# Designing a nanobody against a tetratricopeptide repeat protein

Target, a tetratricopeptide repeat protein: MDTTYYDHGTPAERWERARMFFEAKDYAAAARVLGGLVGEVPDQTGPRLLLARAYYHSAQLRRAEAELRIVVEHDPAEQYARLMLGRTLERQGRQAEADAQLRIAAALAGDFAGR

Starting nanobody binder: QVQLQESGGGLVQAGGSLRLSCAASGFTFSLWNMGWYRQAPGKEREFVAAILSEGPTYYADSVKGRFTISRDNAKNTVYLQMNSLKPEDTAVYYCAAFRYYRGRVTTYWGQGTQVTVSS

The site covers the target's largely helical stretch from Asp99 to Arg115, along with Arg82 and the loop from Asp75 to Ala77. Numbering is sequential along each chain, with no antibody scheme. All structures and binding effects here are computed estimates that still need experimental confirmation.

## Design 1

Problem: Would isoleucine in place of Thr107, in the binder's CDR3 loop, hurt how it sticks to the target?

Solution: Yes, it is predicted to hurt. Neither version has a reliable pose, so contacts cannot explain why. The start remains the running best.

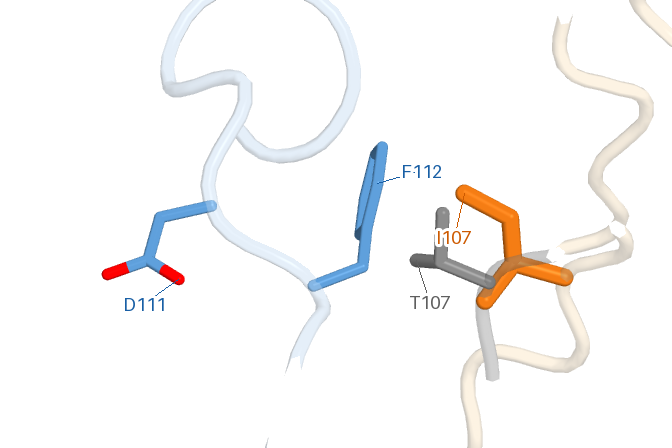
Isoleucine (orange) in place of Thr107 (gray), with target Asp111 and Phe112 (blue). Dashes in these pictures mark polar contacts in a single prediction; some don't hold up in repeat predictions, and the text doesn't count them.

## Design 2

Problem: Is the binder improved by serine in place of Thr107?

Solution: It appears so; predicted binding improves. The complex now has a credible pose, with Ser107 against target Phe112. Serine lacks threonine's methyl group and may fit more easily. This becomes the running best.

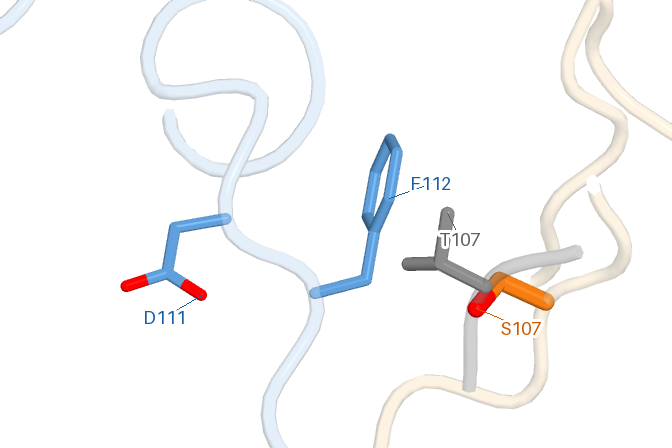
Serine in place of Thr107, with target Asp111 and Phe112.

## Design 3

Problem: Does methionine in place of Tyr59, in CDR2, leave the binder's predicted affinity intact?

Solution: Yes, it stays about the same. Either side chain only grazes target Ala77, suggesting a peripheral position. The running best keeps tyrosine.

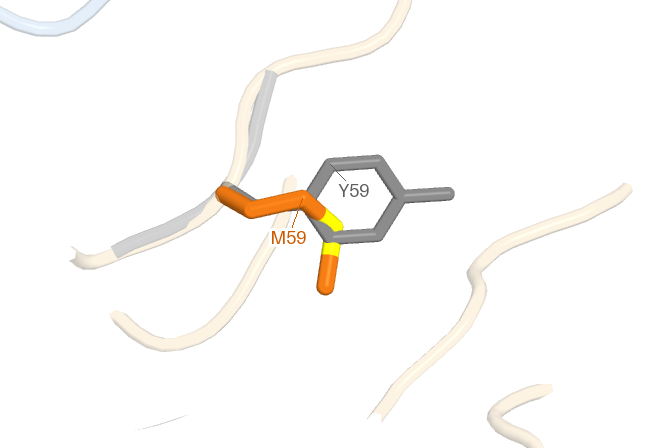
Methionine in place of Tyr59, with no target residue close enough to draw.

## Design 4

Problem: Would glutamine in place of Phe98, in CDR3, hurt the binder's hold?

Solution: No, the prediction shows no real effect. Phe98 rests against target Ala107 and Phe112, whereas glutamine hydrogen-bonds to the backbone of target Ala106, Ala107 and Gly110.

Binder Tyr100 gains a hydrogen bond to target Asp99, while binder Val105 and Trp109 meet target Ala106 and Gly110, respectively. Binder Tyr37 and Ser107 lose their packing with target Phe112, as does binder Phe47 with target Ala107. Gains and losses may cancel, and the edit is not kept.

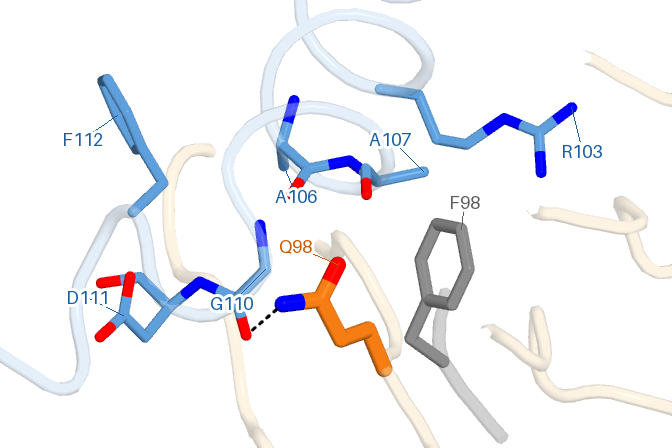
Glutamine in place of Phe98, with target Ala106, Ala107, Gly110 and Phe112.

## Design 5

Problem: Is the binder improved by asparagine in place of Tyr100, in CDR3?

Solution: It appears not; predicted binding worsens sharply. Tyrosine lies against target Asp99, Leu102 and Arg103, and with asparagine no reliable pose emerges. A short amide probably cannot cover the same surface. Tyrosine stays.

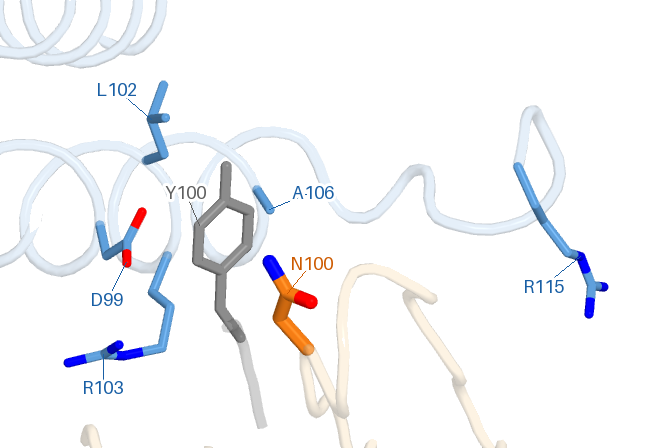
Asparagine in place of Tyr100, with target Asp99, Leu102 and Arg103.

## Design 6

Problem: Does lysine in place of Ser107 leave the binder's predicted affinity intact?

Solution: No, computed affinity drops. Serine sits against target Phe112, while lysine leaves the pose uncertain. Threonine, isoleucine and lysine all trail serine, suggesting that small size matters here. Serine stays.

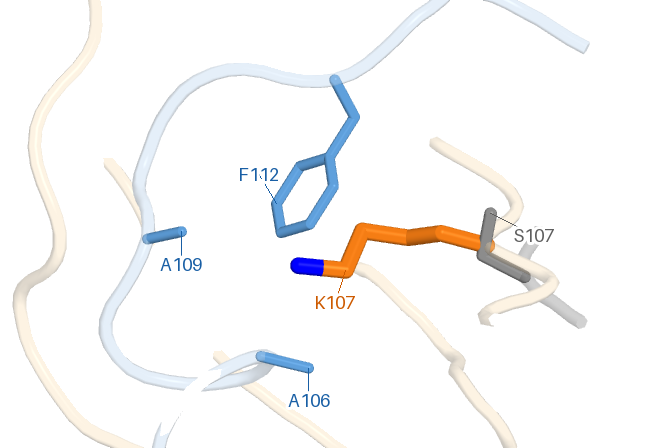
Lysine in place of Ser107, with target Ala106, Ala109 and Phe112.

## Design 7

Problem: Would phenylalanine in place of Val105, in CDR3, hurt how the binder sticks?

Solution: Yes, it is predicted to hurt badly. Valine contacts target Phe112, but phenylalanine yields no dependable pose. Both are hydrophobic, so the ring's bulk or shape is the likelier cause. Valine stays.

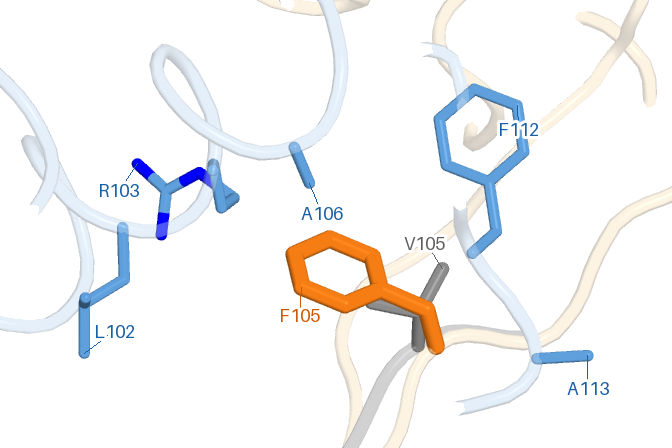
Phenylalanine in place of Val105, with target Ala106 and Phe112.

## Design 8

Problem: Is the binder improved by tyrosine in place of Glu54, in CDR2?

Solution: It appears not; modelled binding is far worse. Glutamate forms a salt bridge with target Arg103. Neutral tyrosine cannot supply that charge pairing, which may be why its pose is unresolved. The edit is dropped.

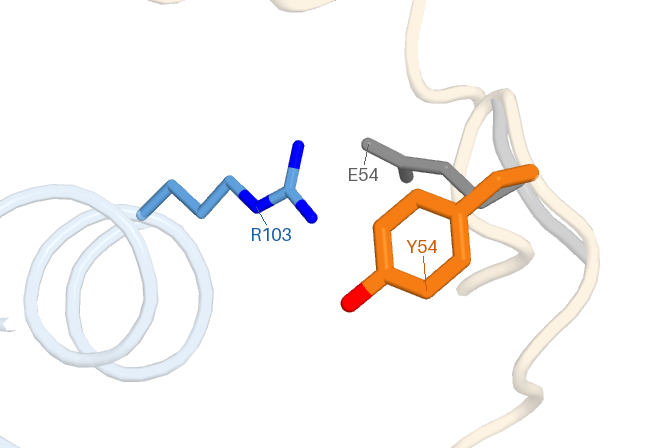
Tyrosine in place of Glu54, overlaid on the earlier pose, with target Arg103.

## Design 9

Problem: Does phenylalanine in place of Ala96, in CDR3, preserve the binder's predicted affinity?

Solution: No, it falls steeply. Alanine only brushes target Phe112, yet phenylalanine leaves no trustworthy pose. A light contact need not mean there is room for a ring. Alanine stays.

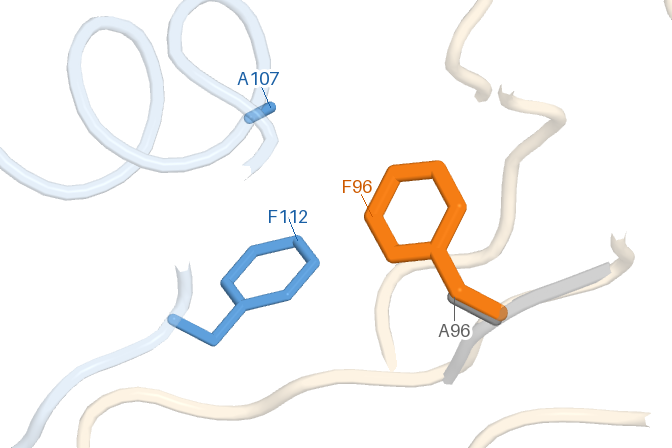
Phenylalanine in place of Ala96, overlaid on the earlier pose, with target Ala107 and Phe112.

## Design 10

Problem: Would methionine in place of Ala50, in CDR2, hurt the binder's grip?

Solution: Yes, it is expected to hurt. Alanine scarcely reaches target Ala107, whereas methionine presses against target Ile104, Ala107 and Leu108. However, binder Phe47 loses its packing with target Ala107, so the longer side chain may crowd its neighbour. The running best is unchanged.

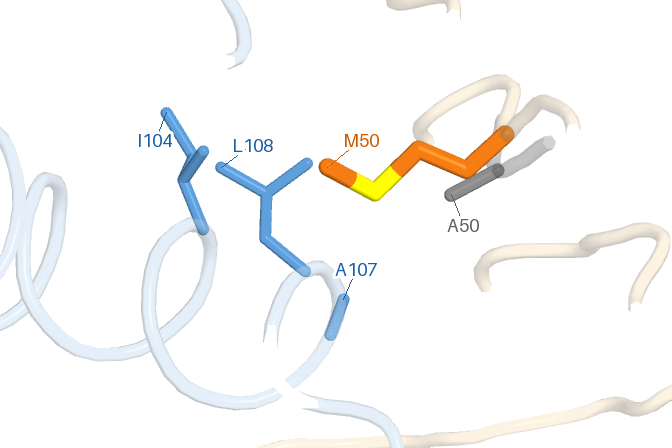
Methionine in place of Ala50, with target Ile104, Ala107 and Leu108.

## Design 11

Problem: Is the binder improved by threonine in place of Tyr100?

Solution: It appears not; computed binding is much weaker. Tyrosine's contacts with target Asp99, Leu102 and Arg103 give way to an uncertain pose. A hydroxyl without the ring seems insufficient, and tyrosine stays.

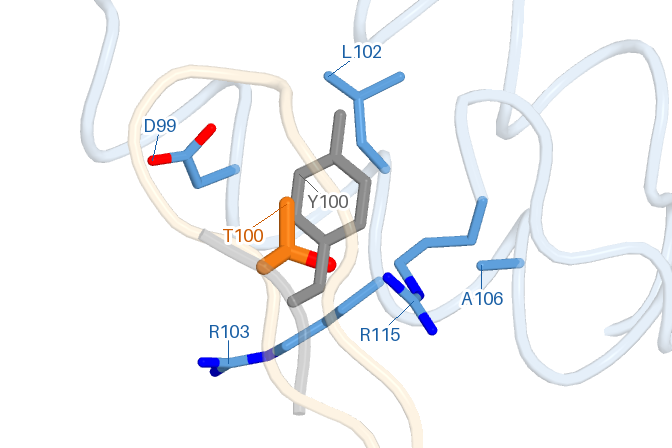
Threonine in place of Tyr100, with target Asp99, Leu102 and Arg103.

## Design 12

Problem: Does isoleucine in place of Ala96 leave the binder's predicted affinity intact?

Solution: No, it drops greatly. Alanine skims target Phe112, while the isoleucine variant cannot be placed reliably. Two larger hydrophobic residues now fare alike, suggesting a tight space. Alanine stays.

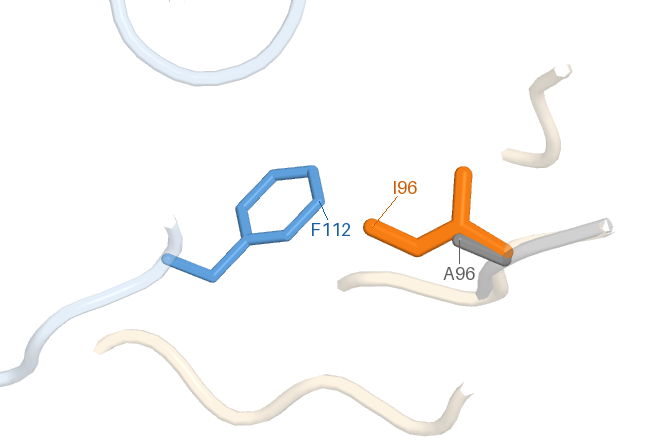
Isoleucine in place of Ala96, overlaid on the earlier pose, with target Phe112.

## Design 13

Problem: Would lysine in place of Arg102, in CDR3, hurt how the binder sticks?

Solution: No, little effect is predicted. Arginine lightly contacts target Gln95 and Asp99, and lysine grazes only the latter. Keeping the positive charge at a marginal contact plausibly changes little. The running best keeps arginine.

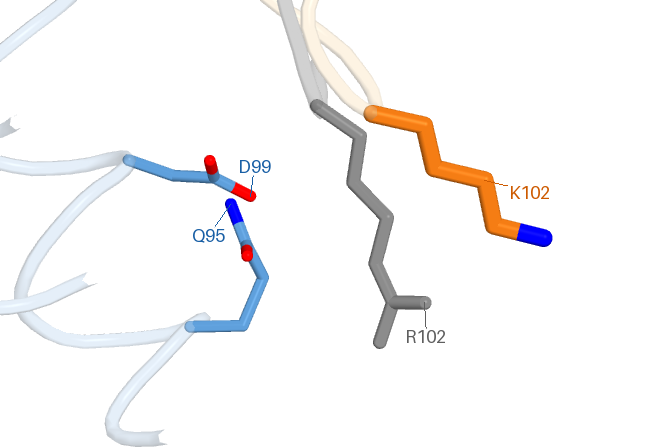
Lysine in place of Arg102, with target Gln95 and Asp99.

## Design 14

Problem: Is the binder improved by isoleucine in place of Phe98?

Solution: It appears so; predicted binding strengthens. The pose shifts, and position 98 goes from contacting target Ala107 and Phe112 to nestling against target Ala106, Ala107 and Gly110.

Elsewhere, binder Tyr100, Val105 and Trp109 gain the same contacts as in design 4, and binder Tyr37, Phe47 and Ser107 lose the same ones. Since glutamine brings no net benefit, the advantage may come from isoleucine's nonpolar fit against these small target residues. This becomes the running best, carrying Ser107 and Ile98.

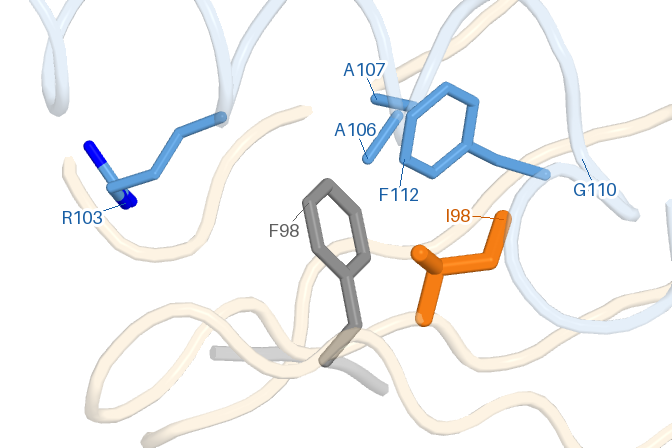
Isoleucine in place of Phe98, with target Ala106, Ala107, Gly110 and Phe112.

## Design 15

Problem: Does isoleucine in place of Tyr100 preserve the binder's predicted affinity?

Solution: No, it falls sharply. Tyrosine covers target Asp99, Leu102 and Arg103 and now also hydrogen-bonds to that aspartate. Isoleucine gives no convincing pose, so hydrophobicity alone seems no substitute for tyrosine's reach and flat ring. Tyrosine stays.

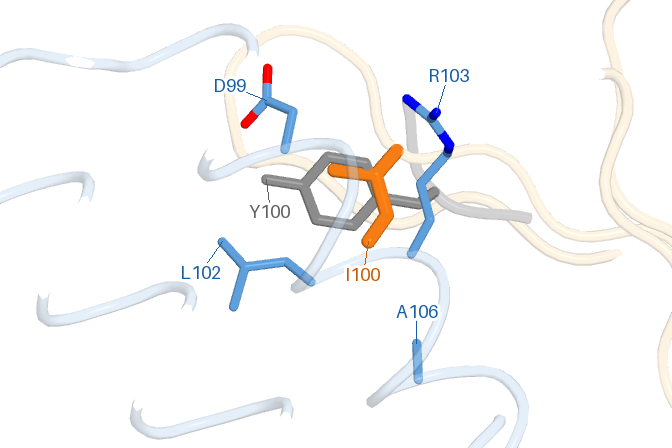
Isoleucine in place of Tyr100, with target Asp99, Leu102 and Arg103.

## Design 16

Problem: Would methionine in place of Glu54 hurt the binder's hold?

Solution: Yes, a large loss is predicted. Methionine is flexible like glutamate but cannot form its salt bridge with target Arg103, and the pose becomes uncertain. Both neutral replacements point to a need for negative charge. Glutamate stays.

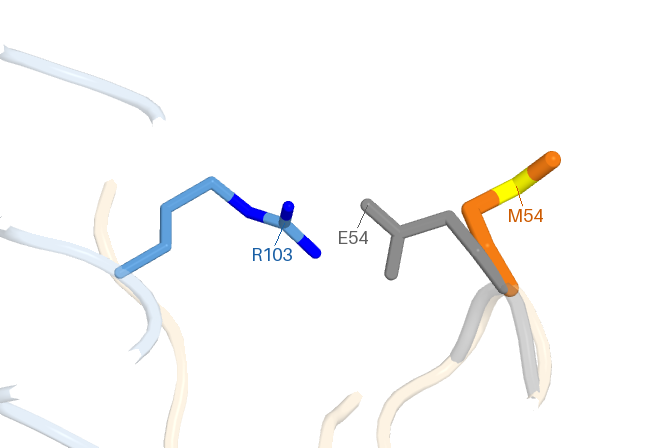
Methionine in place of Glu54, overlaid on the earlier pose, with target Arg103.

## Design 17

Problem: Is the binder improved by aspartate in place of Asn33, in CDR1?

Solution: It appears so; modelled binding improves. Asparagine only brushes target Arg103 and Ala107. Aspartate forms a salt bridge with that arginine, and binder Leu52 now leans against it too. Adding a complementary charge without extra bulk probably explains the gain. This becomes the running best.

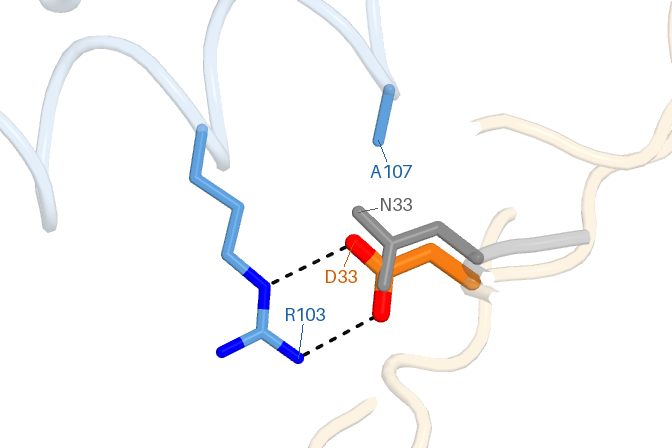
Aspartate in place of Asn33, with target Arg103 and Ala107.

## What this target wants

The overall best design carries Asp33, Ile98 and Ser107. It is predicted to bind far better than the start, with a confidently modelled interface.

Its sequence: QVQLQESGGGLVQAGGSLRLSCAASGFTFSLWDMGWYRQAPGKEREFVAAILSEGPTYYADSVKGRFTISRDNAKNTVYLQMNSLKPEDTAVYYCAAIRYYRGRVTSYWGQGTQVTVSS

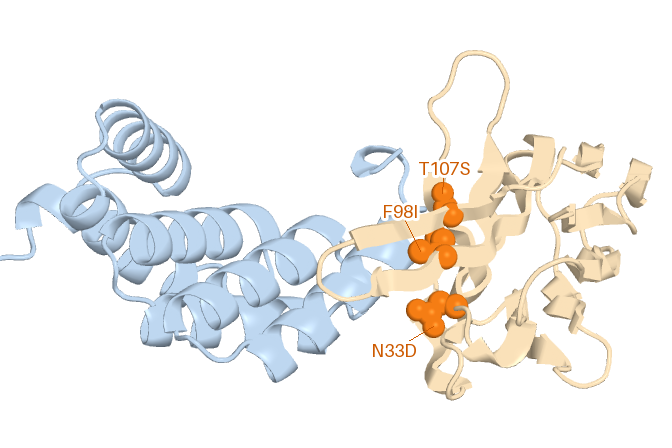
The final complex, with the target pale blue, the binder pale orange and side chains that differ from the start as orange spheres.

The predictions favor negative side chains at binder positions 33 and 54, both pairing with target Arg103, supported by packing from binder Leu52 and a hydrogen bond from binder Ser53. They also favor tyrosine at position 100 across target Asp99, Leu102 and Arg103, and compact hydrophobic residues, Ile98 and Val105, beside target Ala106.

Binder aromatics complete the modelled interface, though no edit tests them: Tyr37 and Trp109 at target Gly110, Phe47 at target Leu108, and Tyr58 at target Pro76 and Ile104.

The predictions favor keeping binder positions 50, 96 and 107 small. They argue against neutralizing Glu54, giving up Tyr100's ring or placing phenylalanine at position 105.